# An antibody Fv against a DsrE family protein

The binder covers a surface of helices and loops on a DsrE family protein from Chloroflexota, where an aromatic patch adjoins a stretch of charged and small residues. All structures and binding outcomes here are computed predictions, not assay measurements.

Target sequence: MGQVMIHLSRGKEDVERATLAFVVANAGLTAGQDSTILLTLDAVWLATQGYTDGMQASDFAPLSNVISGFIANGGKVWVCGACAKPRAIDASHLIEGATMVGAVAAVEALVGGAQTLSF

Starting Fv: VH: QVQLVQSGAEVKKPGASVKVSCKASGYTSKYDIINWVRQAPGQGLEWMGWIVIAHGFTNYAQKVQGRVTMTADTSTSTAYMDLRSLRSDDTAVYYCARQDADDTGDALDVWGQGTTVTVSS VL: DIVMTQTPLSLSVTPGQPASISCKSSQSLLYKNGETYLYWYLQKPGQPPQLLIYKVSNRASGVPDRFSGSGSGTDFTLKISRVEAEDVGIYYCMQALGMRRTFGQGTKVEIK

Predicted complex (target, then binder):
């Protein structure tokens, strides 16, 4: 079983990009892989409770549904702690299934063979 | 260093609306979170909600959901709380308070001076 | 919503004597990251509230060491080792677990 790490650095400013990143991350699960999405910069807000309410790109499902589906299918949502802290995002603000991580966790996944695609 | 200065007292009739402002001065961050807390005469503190200035992302207390709108102007570092369909039991002092991003985590570390809103017929 | 219950609602204290205020939450304030989201505020007469204690036991900047917080899970205590005249006011506990906040009813501390 391989590892896929999708990196997303855009949030509300580009709802289609954010949605596509989660769709691709979920496709990794459908393909039988471990799949993690790493949120950095303003994308970290996407993992906060209620932030994605009303976010929907044309021709996609609502983003909150796409995210919750990814998590329900066993996907991992990693939130960059260094990005969350200056944004006053506390770990208790995160949606169920999201985890604060530091840079070491991402580097360890890459060294361990995780394949990445950035959005 | 950071100070929160609120708009002046308001007297309103039932059914009207009130908009209270909260201007941050000193060192500020676009990610500052401003909480609104009210206190009716002789009563305790009641949290109303908060807003992230940079994004306009809000969370409201269930009791005021549907009647309150919080907005912000990042260019002036000013948060606003608009309460509609006022009732006499909305008479209170309304405070804004900053939620610090630092190690105090979710603490309300800086408070405005308060704005008295009186709702009477 | 998490309900916060303070006892007593009023205290009359001889200067120099200790005071103790209890705060109980309707559910645990401990989050899986090991942090407990319980805060204490003092509202002196005619003033806005001010932060005293954050995350159970940490004193905010400028708060005298006669103030201490303790507790875990659902049961929390604020202690004042020697009450002084400037400590008069209403003390509030607050929970901040997650996106919402709730305050206790307040405890009025007076000098007798």
């Amino acid at each position: 079983m391989g590892q896929v790490m999708i990196h997303l650095s855009r949030g509300k400013e580009d709802v289609e990009r954010a949605t596509l990143a989660f769709v691709v991350a979920n496709a990794g699960l459908t393909a039988g892989q471990d799949s993690t999405i790493l949120l950095t910069l303003d994308a970290v807000w996407l993992a906060t409770q209620g932030y994605t309410d009303g976010m929907q790109a044309s021709d996609f499902a609502p983003l909150s549904n796409v995210i919750s589906g990814f998590i329900a299918n066993g996907g991992k949502v990693w939130v960059c702690g260094a990005c969350a802290k200056p944004r006053a995002i506390d770990a208790s603000h995160l949606i169920e299934g999201a985890t604060m991580v530091g840079a070491v966790a991402a580097v360890e996944a890459l060294v361990g063979g995780a394949q990445t695609l950035s959005f | 260093q950071v100070q929160l200065v609120q708009s002046g007292a308001e007297v309103k009739k039932p059914g009207a609306s009130v908009k209270v402002s909260c201007k941050a001065s000193g060192y500020t961050s676009k990610y500052d979170i401003i909480n609104w807390v009210r206190q009716a005469p002789g009563q305790g503190l009641e949290w109303m909600g908060w807003i992230v200035i940079a994004h306009g992302f809000t969370n409201y207390a269930q009791k005021v959901q549907g009647r309150v709108t919080m907005t912000a102007d990042t260019s002036t570092s000013t948060a606003y709380m608009d309460l509609r369909s006022l009732r006499s039991d909305d008479t209170a002092v309304y405070y804004c308070a900053r939620q610090d991003a630092d190690d105090t985590g979710d603490a309300l570390d800086v408070w405005g001076q308060g704005t008295t809103v009186t709702v009477s017929s | 919503d998490i309900v916060m219950t303070q006892t007593p609602l009023s205290l009359s204290v001889t200067p120099g004597q200790p005071a103790s205020i209890s705060c109980k939450s309707s559910q645990s304030l401990l989050y899986k990251n090991g942090e407990t989201y319980l805060y204490w505020y003092l509202q002196k007469p005619g003033q806005p509230p001010q932060l005293l204690i954050y995350k159970v036991s940490n004193r905010a900047s400028g708060v005298p060491d006669r103030f201490s917080g303790s507790g875990s899970g659902t049961d929390f205590t604020l202690k004042i080792s020697r009450v002084e005249a400037e400590d008069v006011g209403i003390y509030y506990c607050m929970q901040a677990l997650g996106m919402r906040r709730t305050f206790g009813q307040g405890t009025k501390v007076e000098i007798k």

Binder residues carry H: for the heavy chain or L: for the light chain, and target residues have no prefix. Numbering is sequential along each chain. Each mutant is built on and compared with the baseline, the best design up to that point.

## The Trp45 patch and the Asp90 edge

It seems that H:H55N, in CDR-H2, is favorable to predicted binding. H:His55 hydrogen-bonds to Trp45 and rests against it, whereas the smaller asparagine only grazes Trp45 and Tyr51. Elsewhere, H:Tyr31 gains contact with Pro86. The heavy chain may settle better with less bulk here, although the lost contacts do not themselves explain a gain. This mutant becomes the baseline.

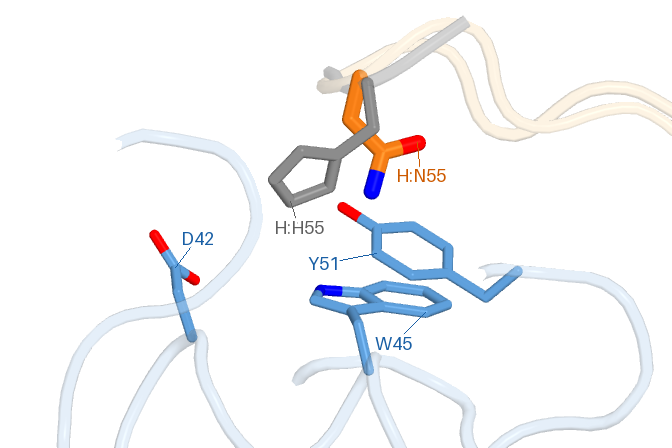
H:H55N is shown near Asp42, Trp45 and Tyr51, with the old side chain gray, the new one orange and target residues blue. In every panel, a dashed line is a polar contact in that particular model; some don't hold up in repeat predictions, and the text doesn't count them.

For the CDR-H3 mutant combining H:Q99T and H:D106N, the modelled strength of binding grows. H:Asp106 hydrogen-bonds to His93 but sits close to the like charge of Asp90. Asparagine, similar in shape but neutral, gives up that bond and lies against Asp90, while H:Thr99 loses the glutamine's faint contact with His93. Relief of repulsion is a plausible cause, but neither substitution is isolated. Both are carried forward.

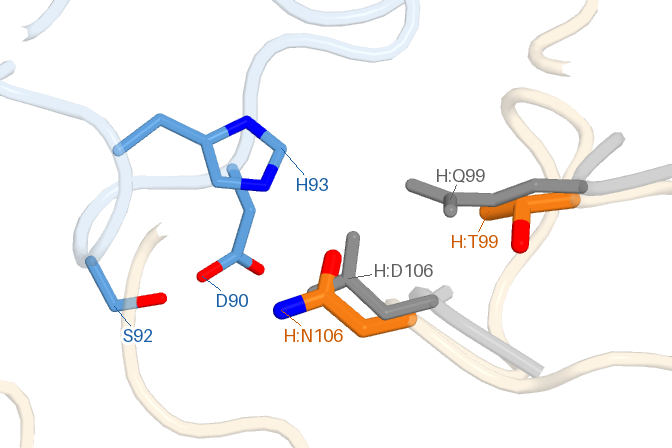
H:D106N and H:Q99T are shown with Asp90, Ser92 and His93.

Together, H:V52L, H:F57Q, L:Y31I and L:K32L are predicted to leave the Fv binding far less tightly. In the baseline, H:Val52 and H:Phe57 cover Trp45, and the phenylalanine also reaches Gly50 and Tyr51. In CDR-L1, L:Tyr31 hydrogen-bonds to the Ala91 backbone and L:Lys32 skims Ala98. The mutant cannot be placed reliably, so its contacts are unknown. Disturbing the nonpolar cover of Trp45 may contribute to the loss, and the baseline stands.

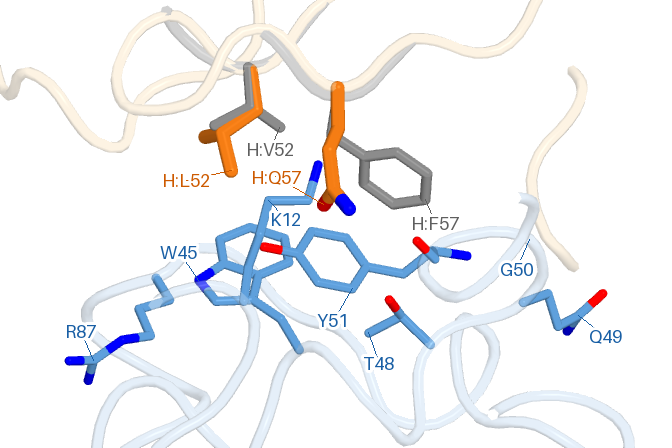
H:F57Q and H:V52L are laid onto the baseline pose near Trp45, Gly50 and Tyr51.

Per the model, combining H:N55H, H:A101N, H:N106P and L:L30E probably impairs recognition of the target. The restored H:His55 hydrogen-bonds to Lys12 and Trp45. H:Asn101 keeps the alanine's contact with Ala88, loses Pro86 and bonds to the Ile89 backbone. H:Pro106 still meets Asp90, and neither L:Leu30 nor L:Glu30 makes a lasting contact. The contacts do not explain the decline, but they show that added hydrogen bonds need not improve a design. None of these substitutions is kept.

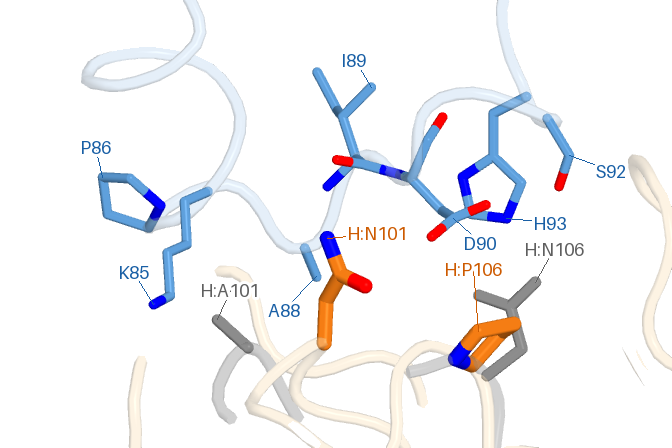
H:A101N and H:N106P are shown with Pro86, Ala88, Ile89 and Asp90.

## The loops around Pro86, Ser92 and His93

The mutant with H:Y31E, H:N59Q, H:N106D and L:G98T is classed as strongly affinity-reducing in the prediction. In CDR-H1, the tyrosine lying on Pro86 and Arg87 gives way to a glutamate that hardly reaches Pro86. H:Asp106 regains its bond to His93 but returns a negative charge beside Asp90. In CDR-L3, L:Thr98 loses the glycine's backbone hydrogen bond to Ser92, while H:Gln59 brushes Qln49's side of the site much as the asparagine does. Several changes could be responsible, and all are discarded.

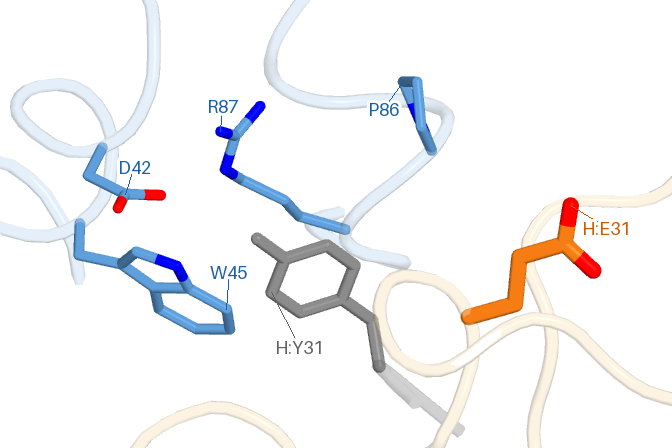
H:Y31E is shown with Asp42, Trp45, Pro86 and Arg87.

For H:N55W with L:G98T, the computed binding outlook is strongly negative. No dependable pose emerges. Tryptophan adds bulk where asparagine only grazes Trp45 and Tyr51, and threonine again replaces the glycine bonded to Ser92. Crowding at either site is conceivable, and the baseline is unchanged.

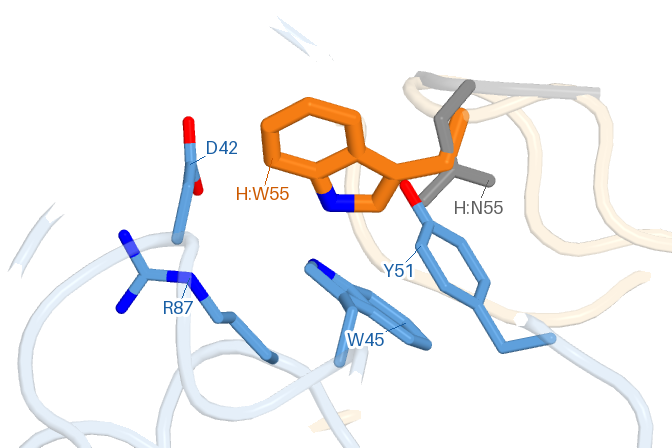
H:N55W is laid onto the baseline pose near Asp42, Trp45, Tyr51 and Arg87.

Placed alone in the baseline, L:G98E seems highly unfavorable to predicted binding. The backbone bond to Ser92 disappears, and the glutamate makes only glancing contact with His93. A new bond from H:Asn106 to His93 does not compensate. Glycine has no side chain and adopts backbone angles that other residues disfavor, so it probably lets this loop approach Ser92 closely. L:Gly98 stays.

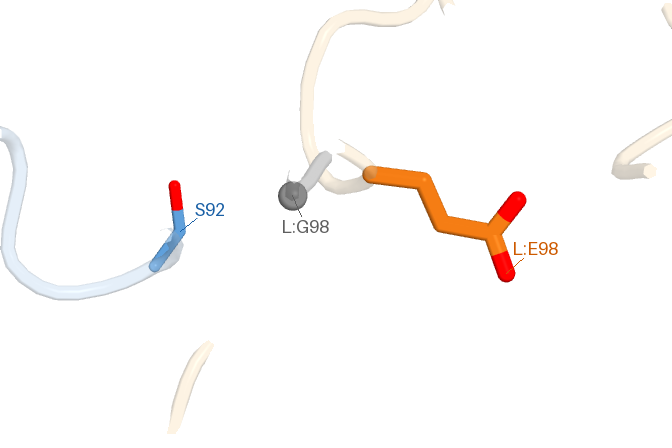
L:G98E is shown beside Ser92.

For the L:R101S mutant, also in CDR-L3, the expected strength of binding persists. The arginine hydrogen-bonds to His93, while serine makes no consistent contact. That bond appears dispensable, but without a gain the baseline remains as it is.

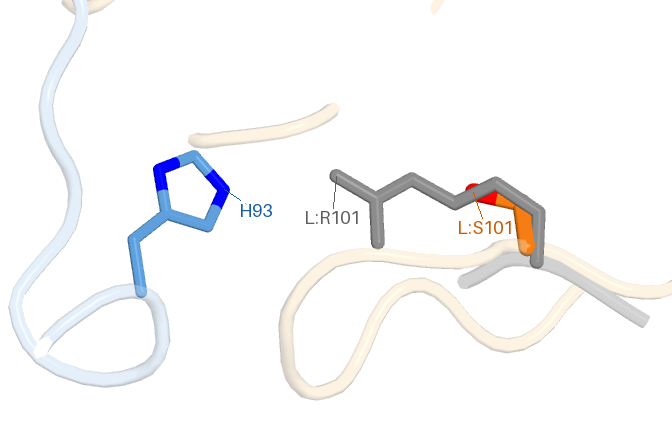
L:R101S is shown beside His93.

In the model, L:N33M probably leaves the Fv binding about as tightly. This CDR-L1 asparagine only skims Ala91, and methionine has no regular partner on the target, although H:Asn106 picks up a bond to His93. The position looks peripheral, and the substitution is not adopted.

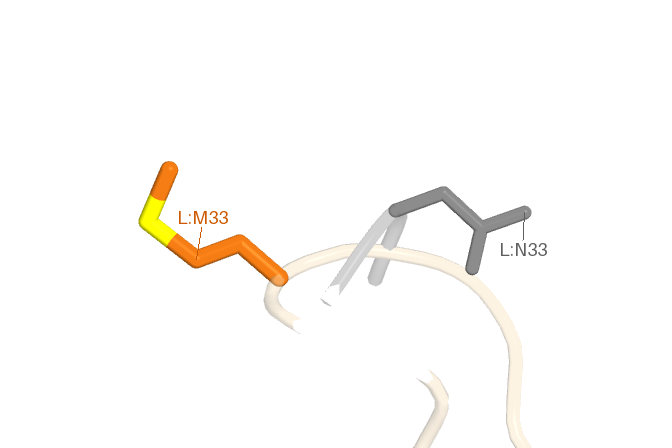
L:N33M is shown with the old binder laid onto the new pose and no target residue close enough to draw.

## The stretch from Pro86 to Ser92

Per the model, H:Y31A with L:Y31M probably leaves recognition intact. H:Ala31 retains contact with Arg87 but not Pro86. L:Met31 still lies across Ala91 and Ser92, without the tyrosine's bond to the Ala91 backbone. Meanwhile H:Lys30 nears the like charge of Arg87, and H:Asn106 bonds to His93. The remaining packing may be enough to make both rings replaceable. The baseline keeps its tyrosines.

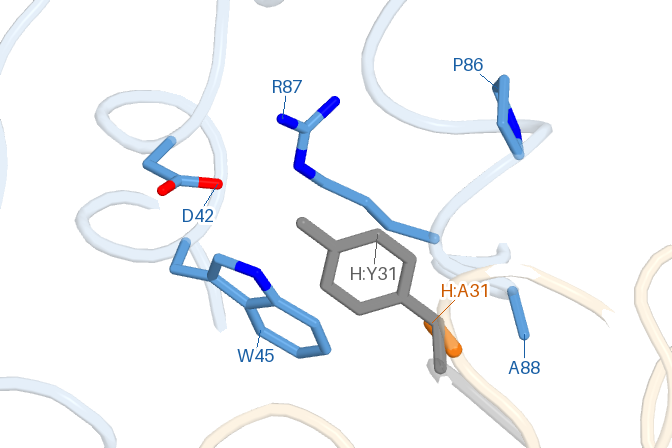
H:Y31A is shown with Pro86, Arg87 and Ala88.

The H:A101S mutant is predicted to be affinity-neutral. Serine rests on Pro86 and Ala88 just as alanine does, and the bond from H:Asn106 to His93 appears again. This part of CDR-H3 seems to have room for a hydroxyl without benefiting from it, so the baseline holds.

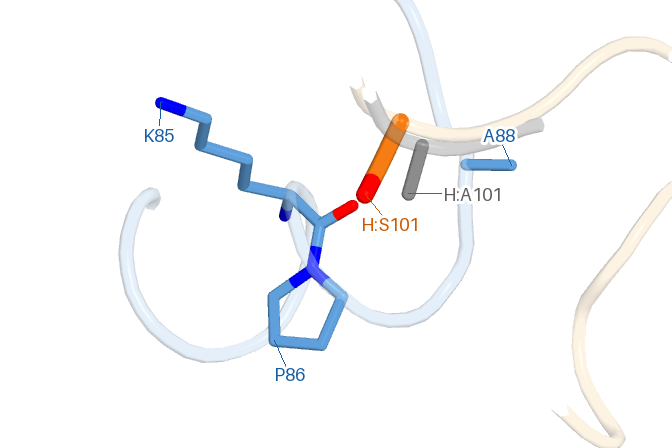
H:A101S is shown with Lys85, Pro86 and Ala88.

With H:S29F, H:N106T, L:Y37S and L:G98S, the modelled binding outlook is sharply negative. L:Tyr37 of CDR-L1 hydrogen-bonds to Asp90 and lies against Asp90 and Ser92, and the short serine loses all of this. L:Ser98 forfeits the bond to Ser92. H:Thr106 stays on Asp90, while H:Phe29 loses a marginal contact with Pro86. The backbones of L:Ala96 and L:Leu97 now bond to His93, and L:Glu35 comes near the like charge of Asp90. The light-chain changes are the likelier cause, though their shares cannot be separated. The mutant is set aside.

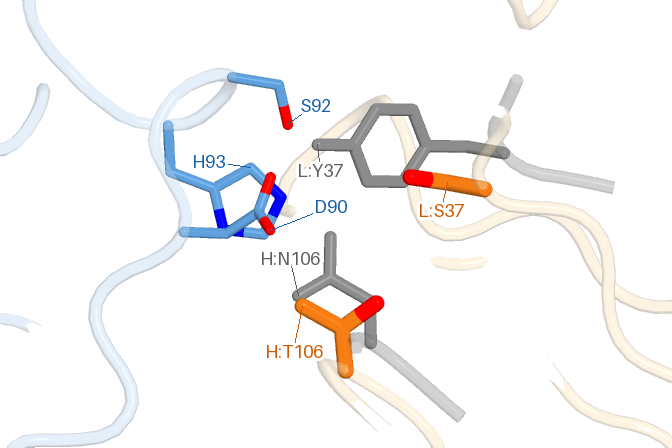
H:N106T and L:Y37S are shown with Asp90, Ser92 and His93.

It seems that H:A54D, H:A101S, L:A60V and L:R101S, placed together in the baseline, are favorable to predicted binding. In CDR-H2, H:Asp54 approaches the like charge of Asp42, where alanine has no stable contact. H:Ser101 keeps Ala88 but not Pro86, and L:Val60 in CDR-L2, like the alanine it replaces, does not engage the target. His93 loses its bond to L:Arg101 and gains bonds to H:Asn106 and the L:Gly98 backbone.

That reorganization around His93 may underlie the gain. However, H:A101S and L:R101S are each neutral alone, and the other two substitutions form no clearly helpful contact, so no single one can be credited. All four enter the baseline.

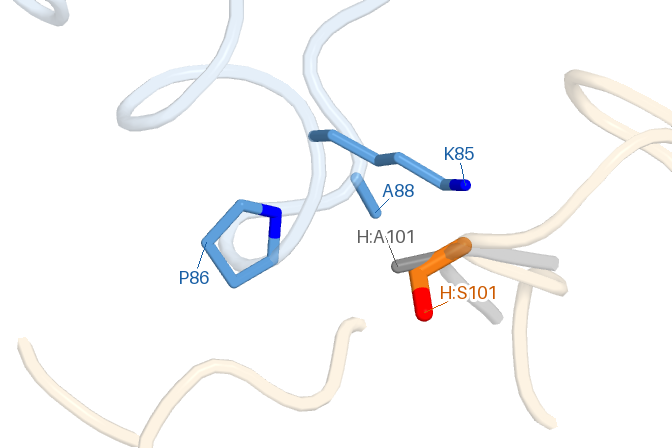
H:A101S is shown in the combined mutant with Lys85, Pro86 and Ala88.

## CDR-L3 and the rim from Lys85 to Arg87

For the mutant pairing H:D102Q with L:G98V, the computed strength of binding shrinks greatly. In CDR-H3, H:Gln102 brushes Lys85 as lightly as the aspartate does. L:Val98 loses the glycine's backbone bonds to Ser92 and His93, retaining only a faint contact with His93. The valine is not tested alone, but the result agrees with the effect of L:G98E. Neither substitution is retained.

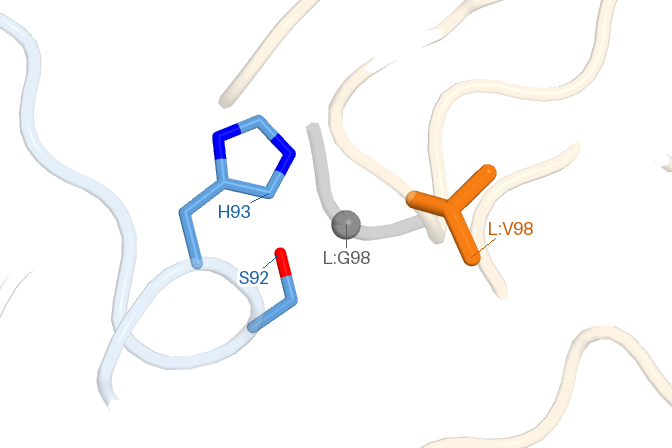
L:G98V is shown with Ser92 and His93.

H:D102E is expected to leave the Fv binding about as tightly. Glutamate is one methylene longer than aspartate and turns a marginal contact with Lys85 into a salt bridge, while H:Asn106 loses its bond to His93. The two effects may cancel, or the salt bridge may be worth little in competition with water. The baseline keeps H:Asp102.

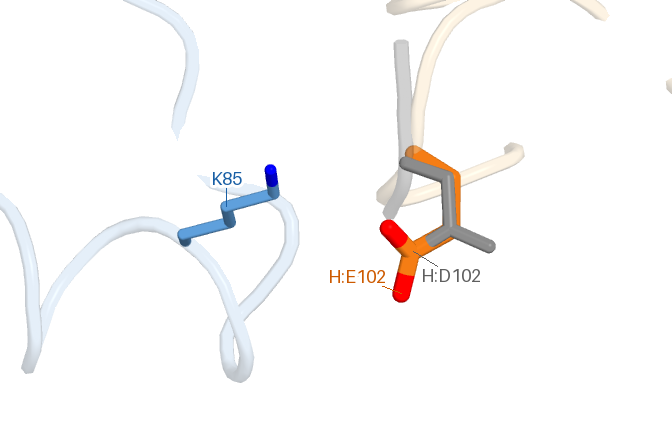
H:D102E is shown beside Lys85.

Per the model, H:Y31T probably preserves recognition of the target. The tyrosine lies on Pro86 and Arg87 and hydrogen-bonds to Arg87, whereas threonine scarcely reaches either. Neighboring H:Lys30 moves against both residues and may replace some packing, despite sharing the charge of Arg87. The substitution is not carried forward.

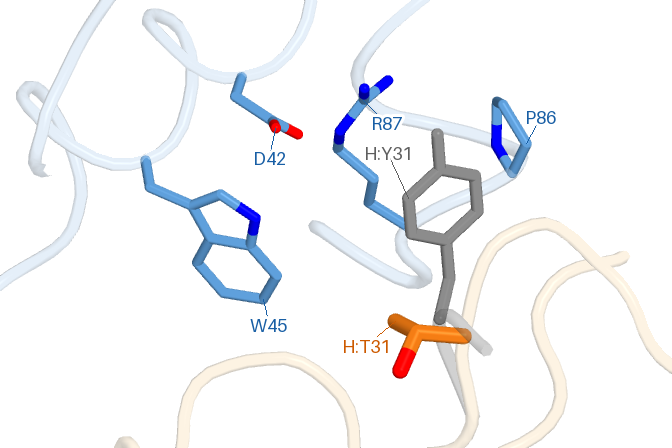
H:Y31T is shown with Asp42, Trp45, Pro86 and Arg87.

## The whole interface

The best design carries H:A54D, H:H55N, H:Q99T, H:A101S, H:D106N, L:A60V and L:R101S. It is predicted to bind far better than the starting Fv, and its interface is modelled with confidence.

Final Fv: VH: QVQLVQSGAEVKKPGASVKVSCKASGYTSKYDIINWVRQAPGQGLEWMGWIVIDNGFTNYAQKVQGRVTMTADTSTSTAYMDLRSLRSDDTAVYYCARTDSDDTGNALDVWGQGTTVTVSS VL: DIVMTQTPLSLSVTPGQPASISCKSSQSLLYKNGETYLYWYLQKPGQPPQLLIYKVSNRVSGVPDRFSGSGSGTDFTLKISRVEAEDVGIYYCMQALGMRSTFGQGTKVEIK

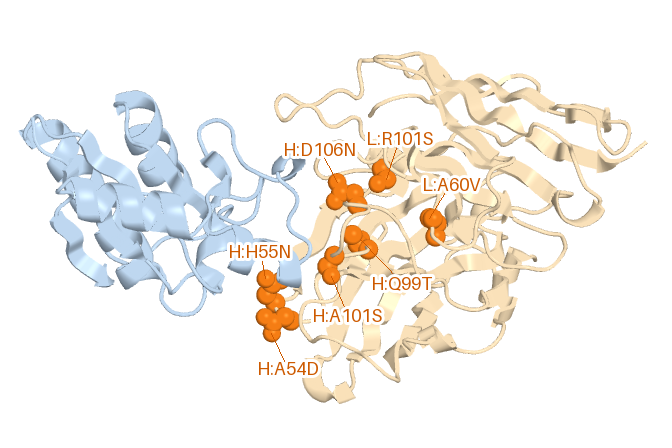
The final complex is shown with the target pale blue, the binder pale orange and side chains that differ from the start as orange spheres.

Above all, the predictions favor L:Gly98, whose backbone bonds to Ser92 and His93. Every mutant that replaces it fares far worse, although only glutamate is tested alone. Beside Asp90, they favor neutral H:Asn106 and the hydrogen-bonding ring of L:Tyr37. Over Trp45, they favor nonpolar H:Val52 and aromatic H:Phe57. These four preferences rest on combined mutants, while that for H:Asn55 over histidine is isolated. H:Ile33 on Ala88 and L:Met99 on Gln49 and His93 add packing but are never varied.

Other positions are more permissive. Alanine or serine suits heavy-chain position 101, H:Tyr31 can give way to alanine or threonine, L:Tyr31 can give way to methionine, and a salt bridge to Lys85 brings no clear gain. On this target, the predictions argue against any side chain at light-chain position 98 and, more tentatively, against bulk at heavy-chain position 55, negative charge next to Asp90, and loss of the aromatic cover on Trp45 or Asp90.